# Reading a minibinder interface by substitution

The target is a spore coat protein U domain-containing protein from Endozoicomonas: MEKVMGFKKVAVAVALSAGLATSGLQAADNPDNPTANSSRGDFEITLRNEVQMKLFQLTDVDLVNTDSGATPGDLTGVTQSCVDSNVARYEVKLESSNAFKLQAGSGPALGEIPYKLTYSQTGATDQIWGVGGQASGVTAGSFAKDGDIGGGACSGALNTKITVDILEADYKDKDVGVYADTVTVVVSAI

The starting design is a 64-residue minibinder: GKYHFQTRARMPSGKIYFFNQIVEADSIDDIDVDELKVDADNTILTVAQLAKIADDVEVTYVEV

Structure prediction before any mutation:
Amino acid sequence: MEKVMGFKKVAVAVALSAGLATSGLQAADNPDNPTANSSRGDFEITLRNEVQMKLFQLTDVDLVNTDSGATPGDLTGVTQSCVDSNVARYEVKLESSNAFKLQAGSGPALGEIPYKLTYSQTGATDQIWGVGGQASGVTAGSFAKDGDIGGGACSGALNTKITVDILEADYKDKDVGVYADTVTVVVSAI
Amino acid sequence: GKYHFQTRARMPSGKIYFFNQIVEADSIDDIDVDELKVDADNTILTVAQLAKIADDVEVTYVEV
């Protein structure tokens, strides 16, 4: 493919339509040579209605095993999420600092605990990262905005959430300790 | 202020939930904890309703 790019370089020269990006800044046309009883001019009105999107109300998720029994149980953490936007729909990328595995602060000597991370919204298809899901940095899904910019759409609405799931089998035999991971949530207009 | 609430619930299935939310109020005393809402497996419940079906429920908070 790249070895025939010489022909594509000619097609890249057509991308000089980037000059179209500057044509929107034209000055008003004032009369140069008025004649008789008339004069003519024009001006441009430009509104830049740019995409706006705000993600807020994420929380930390703290999961605790205090059960000393042989079957302490699966753990589920839930945090609400909220997206205000001037566009109707968005997609989500989740990035993990450690490939969706919790790790002790002293390093991997205590082992690691894999987890599933689900981004969900009422009426939308769930998007899953980590265990049984997509790799860190994958963008997926199609979700509706929770509100308009400046509207405060999160108040009272529980439509959008992020869920962490950890299986009993994955943590019960790990050494005592604090295991953590950091997840970055990126929302983008579609 | 803003308060990070966590509701921990053990369900009859043995699954343990940790619901997290930000609640904004002038004072912690203005927050009716029993009326806070959580989404348990796509069912929206108040904390009071959750307490009727869970084996145990604990609510904690910190100001953020």

The site comprises the target's strand from Leu75 to Gln80, loop residues between Gln57 and Asp74, and Leu158 and Lys161. The binder's second strand pairs with the target's strand through backbone hydrogen bonds. All structures and binding effects here are computed, not measured.

Each candidate is made from the best design so far, called the reference, and compared with it. Residues mentioned up to number 44 are the binder's, and those from 57 onward are the target's.

## Candidate 1

Q: What does glycine 14 to asparagine do to predicted affinity?

A: It raises it greatly. Gly14, on the second strand, only grazes the target's Gly73. Asn14 hydrogen-bonds to the backbone of Thr71, and neighbouring Lys15 now rests against Asp74. A polar side chain probably helps secure this target loop. The candidate becomes the reference.

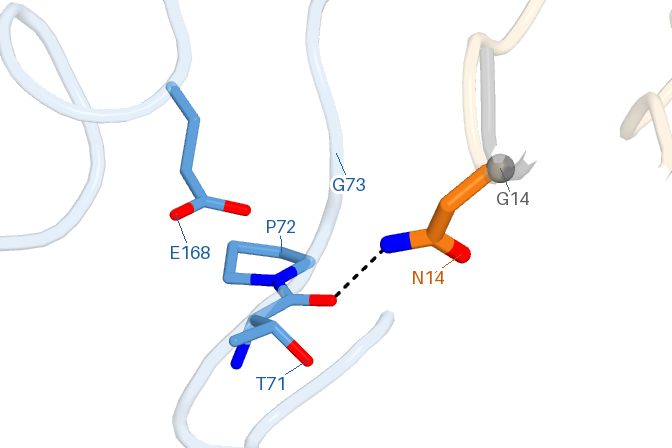
Glycine 14 to asparagine near Thr71, Pro72 and Gly73, with the old residue gray, the new one orange and target residues blue. Only one of the repeated predictions is pictured each time, with dashes for its possible hydrogen bonds; the text follows the consensus of the predictions, so the two can differ.

## Candidate 2

Q: Changing lysine 15 to asparagine leaves predicted binding about equal. True or false?

A: True. Lys15 lies against the target's Asp74 and Thr76, hydrogen-bonds to Thr76 and forms a salt bridge with Asp165. Asn15 merely brushes Asp74, so the lysine's contacts seem to add little net benefit. The reference stays.

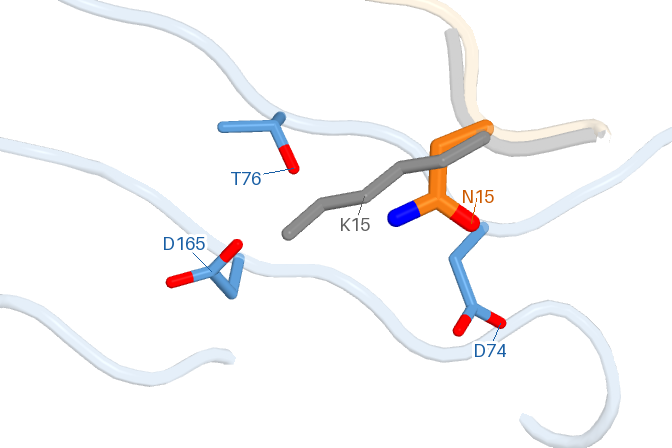
Lysine 15 to asparagine, with the target's Asp74, Thr76 and Asp165.

## Candidate 3

Q: Does isoleucine 22 to alanine weaken or strengthen the modelled grip?

A: It weakens it sharply. Ile22, on the second strand, covers the target's Gln57 and Thr59. Alanine reaches only Gln57, and the binder's Asn20 also loses touch with Thr59. Nonpolar bulk appears to hold this end of the interface together. The reference stays.

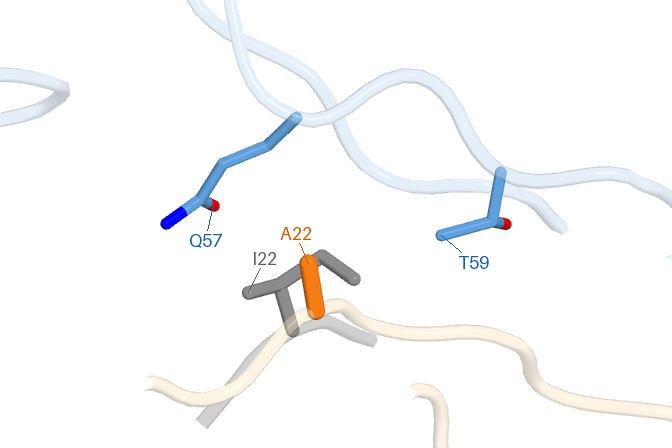
Isoleucine 22 to alanine, with the target's Gln57 and Thr59.

## Candidate 4

Q: Can you tell whether arginine 10 to methionine improves or worsens predicted binding?

A: It worsens it greatly. From the first strand, Arg10 forms a salt bridge with the target's Asp67 and hydrogen-bonds to the Pro72 backbone. Uncharged methionine makes no lasting contact, and the Lys15 bridge to Asp165 also goes. A new backbone bond from Asn20 to Gln80 does not compensate, suggesting that the Asp67 loop needs a positive partner. The reference stays.

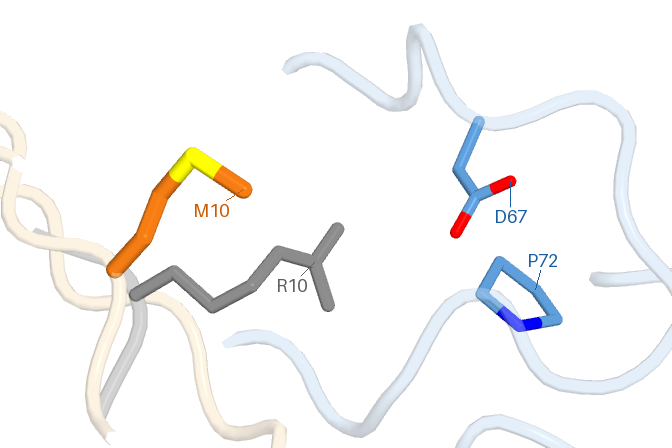
Arginine 10 to methionine, with the target's Asp67 and Pro72.

## Candidate 5

Q: Together, do glutamine 6 to histidine and isoleucine 16 to lysine favour or disfavour predicted binding?

A: Neither, it seems. His6, on the first strand, loses glutamine's hydrogen bond to the target's Asp62 backbone. Lys16 keeps isoleucine's strand pairing and Leu75 contact while taking over Asp67 and Pro72 from Arg10. Asn14 also bonds to those residues, while Lys15 stops packing against Thr76. Gains and losses may cancel, but the pair cannot be separated here. The reference stays.

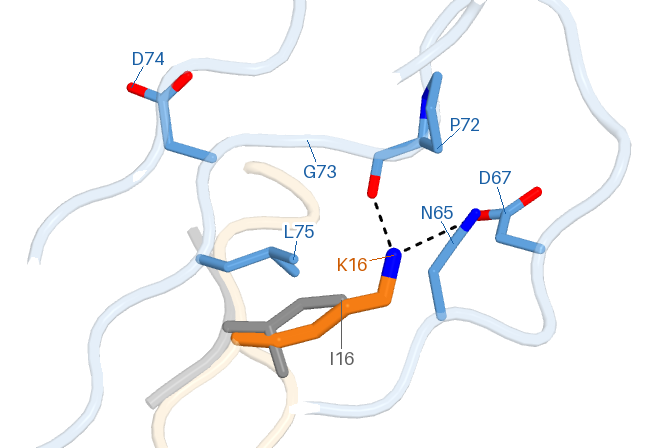
Isoleucine 16 to lysine, with the target's Asp67, Pro72, Asp74 and Leu75.

## Candidate 6

Q: What does phenylalanine 18 to valine do to predicted affinity?

A: It reduces it greatly. Phe18, midway along the second strand, lies against the target's Leu63 and Val64. Valine keeps the backbone pairing with Thr76 and Val78 but cannot reach Val64, and Gln6 loses its bond to Asp62. The smaller side chain probably underfills a hydrophobic patch. The reference stays.

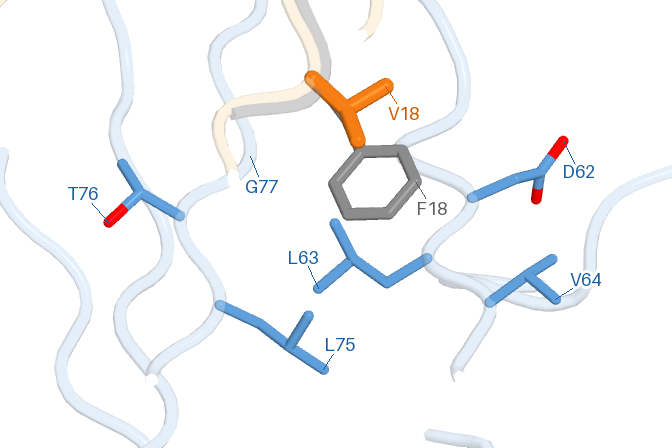
Phenylalanine 18 to valine, with the target's Leu63, Val64 and Thr76.

## Candidate 7

Q: Changing phenylalanine 18 to glutamate leaves predicted binding about equal. True or false?

A: False; it is predicted to bind far worse. No reliable bound arrangement emerges, so the new contacts are unknown. Burying a charge where the ring meets the target's Leu63 and Val64 is plausibly too costly. The reference stays.

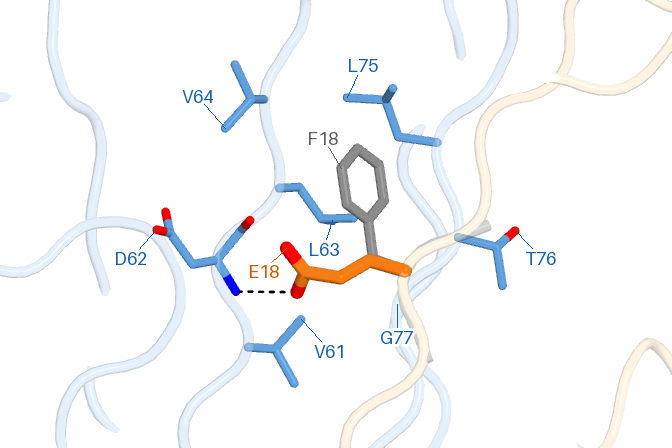
Phenylalanine 18 to glutamate, with the target's Leu63, Val64 and Leu75.

## Candidate 8

Q: Does histidine 4 to arginine weaken or strengthen the modelled grip?

A: It weakens it. His4, on the first strand, sits against the target's Thr59. Arginine trades this for a salt bridge with Asp62, and Asn20 loses its Thr59 contact too. As in candidate 3, uncovering Thr59 seems costly, even with a charge pair in exchange. The reference stays.

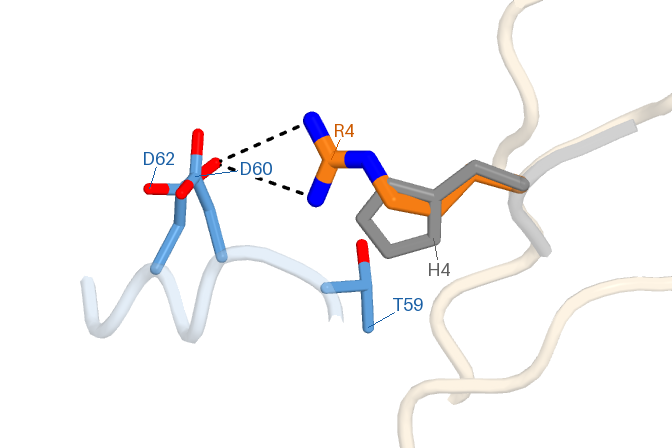
Histidine 4 to arginine, with the target's Thr59, Asp60 and Asp62.

## Candidate 9

Q: Can you tell whether aspartate 39 to lysine improves or worsens predicted binding?

A: It worsens it greatly. Asp39, on the third strand, lies against the target's Lys161 and forms a salt bridge with it. Lys39 instead engages Thr122 and Leu158. The binder's Asn42 loses its hydrogen bond to Lys161, although the Asp41 backbone gains one. Replacing attraction with like charges is the likely cost. The reference stays.

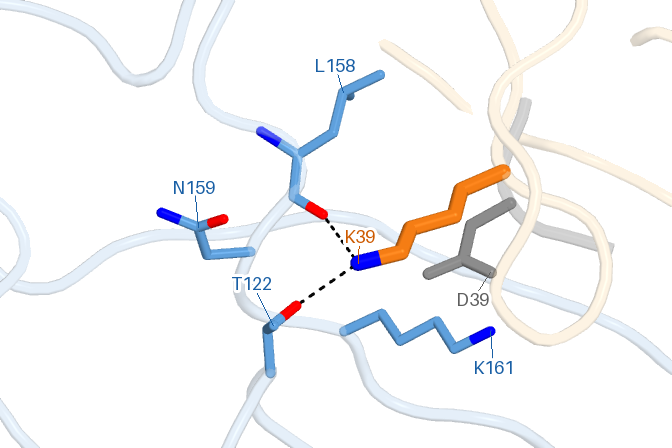
Aspartate 39 to lysine, with the target's Thr122, Leu158 and Lys161.

## Candidate 10

Q: Together, do glutamine 6 to methionine and phenylalanine 18 to tyrosine favour or disfavour predicted binding?

A: They strongly disfavour it. Met6 gives up the bond to the target's Asp62 backbone. Tyr18 keeps the strand pairing and Leu63 contact, but hydrogen-bonds to the Val64 backbone instead of packing against that residue. Its hydroxyl may suit the patch poorly, though either substitution could contribute. The reference stays.

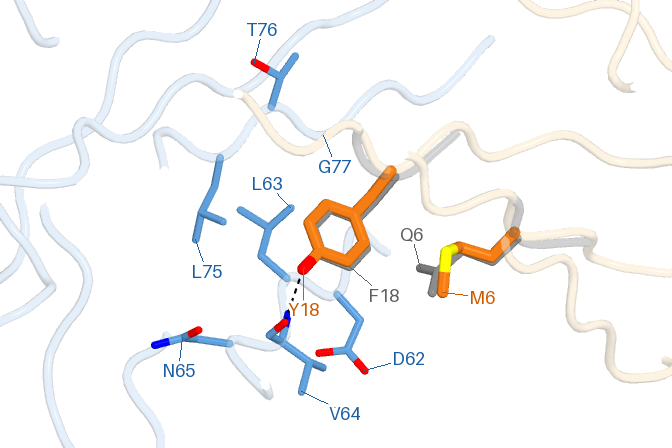
Phenylalanine 18 to tyrosine and glutamine 6 to methionine, with the target's Asp62, Leu63 and Val64.

## Candidate 11

Q: What do isoleucine 16 to lysine and alanine 40 to isoleucine together do to predicted affinity?

A: They raise it. Lys16 again replaces Arg10 at the target's Asp67 and Pro72, with Asn14 joining in and Lys15 no longer packing against Thr76. Position 40, on the third strand, has no persistent target contact before or after, but Phe19 now meets Leu158. Ile40 might act indirectly; neither substitution is tested alone. Both carry forward into the new reference.

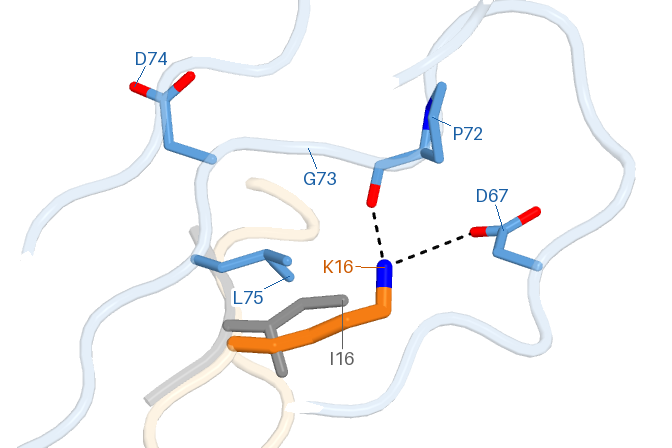
Isoleucine 16 to lysine, with the target's Asp67, Pro72 and Leu75.

## Candidate 12

Q: Changing glutamine 6 to methionine leaves predicted binding about equal. True or false?

A: True. The bond to the target's Asp62 backbone disappears, and Phe19 and Ile44 part from Leu158, while Asp39 gains contact with Asn159. Gln6 seems dispensable here. This points to Tyr18 as the likelier liability in candidate 10, although the background differs. The reference stays.

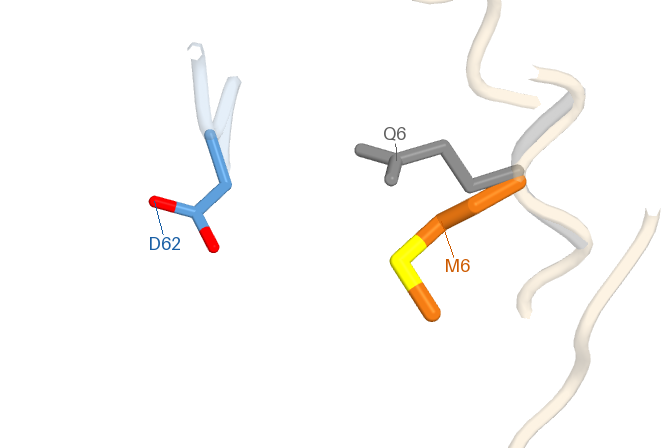
Glutamine 6 to methionine, with the target's Asp62.

## Candidate 13

Q: Do valine 38 to isoleucine and aspartate 39 to tyrosine together weaken or strengthen the modelled grip?

A: They weaken it. On the third strand, Val38 skims the target's Leu158, whereas Ile38 holds no contact. Tyr39 lies against Asn159 and Lys161 but cannot form a salt bridge. Asn42 loses Lys161, and Phe19 loses Leu158. The result fits a preference for aspartate at 39, without isolating it. The reference stays.

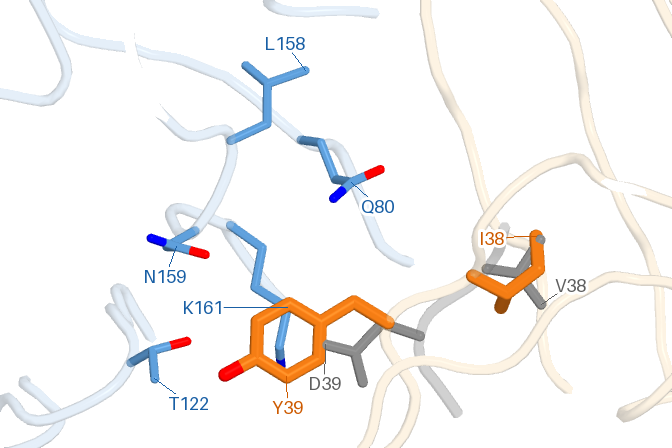
Aspartate 39 to tyrosine and valine 38 to isoleucine, with the target's Leu158, Asn159 and Lys161.

## Candidate 14

Q: Can you tell whether lysine 15 to asparagine improves or worsens predicted binding in the current reference?

A: It improves it. Lys15 here touches the target's Asp74 and hydrogen-bonds to Thr76, but lacks the Asp165 bridge seen in candidate 2. Asn15 keeps the Asp74 contact and bonds to its backbone, while Asn14 releases Pro72. With less to lose and a new bond to gain, a previously neutral substitution apparently pays off. The candidate becomes the reference.

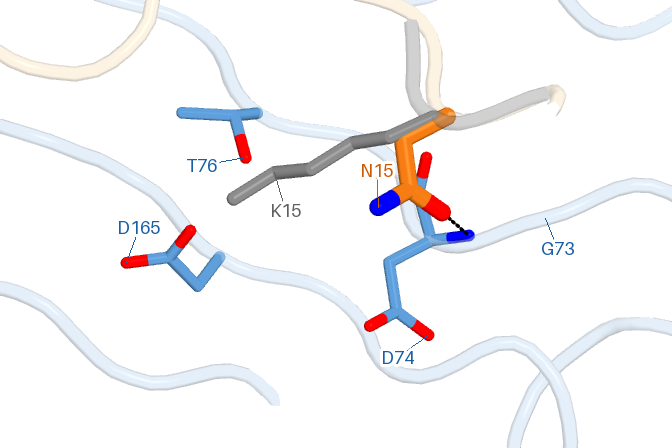
Lysine 15 to asparagine, with the target's Asp74, Thr76 and Asp165.

## Candidate 15

Q: Together, do tyrosine 17 to tryptophan and asparagine 20 to aspartate favour or disfavour predicted binding?

A: They strongly disfavour it. In the reference, Tyr17 rests on the target's Thr76, while Asn20 touches Thr59 and hydrogen-bonds to the Val78 backbone. The candidate yields no trustworthy placement. Aspartate lacks asparagine's side-chain hydrogen-bond donor, and tryptophan may crowd the paired strands, but their effects cannot be separated. The reference stays.

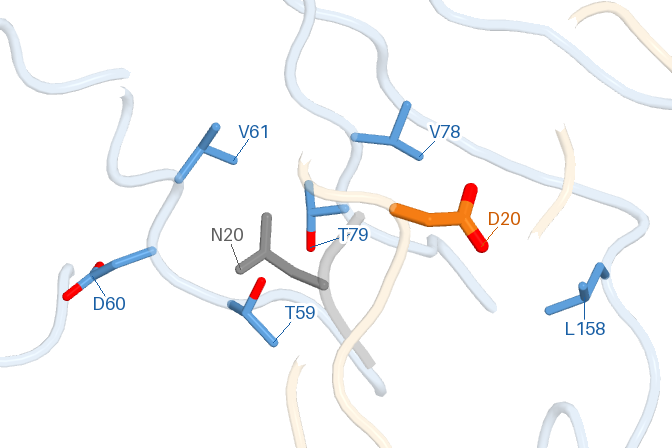
Asparagine 20 to aspartate, laid onto the reference's pose, with the target's Thr59, Val78 and Thr79.

## What the target asks of a binder

The best design overall is candidate 14: GKYHFQTRARMPSNNKYFFNQIVEADSIDDIDVDELKVDIDNTILTVAQLAKIADDVEVTYVEV

It carries Asn14, Asn15, Lys16 and Ile40. Its interface is modelled with confidence, and it is predicted to bind far better than the starting design.

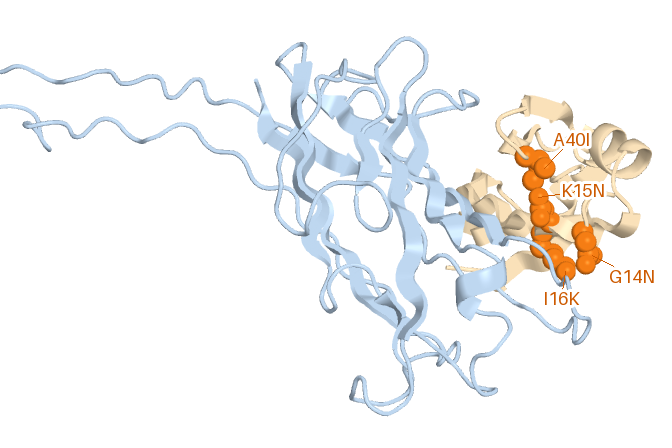
The final complex, with the target pale blue, the binder pale orange and side chains that differ from the start as orange spheres.

The predictions favour a binder strand paired with the target's Asp74, Thr76 and Val78, with phenylalanine at 18 against Leu63 and Val64. Isoleucine at 22 and histidine at 4 keep Thr59 covered. Tyr17 and Asn20 are worth retaining, though they are only changed together.

Around the target's Asp67 loop, the predictions favour a positive side chain, supplied by Arg10 or by Lys16 in designs that also carry Ile40. Asparagine suits position 14, and suits 15 in that later background. Opposite Lys161, aspartate at 39 is preferred. Position 6 appears more tolerant.

The predictions argue against shrinking 18 or 22, putting a negative charge or probably a hydroxyl at 18, reversing the charge at 39, leaving Asp67 without a positive partner, and trading Thr59 packing for a salt bridge.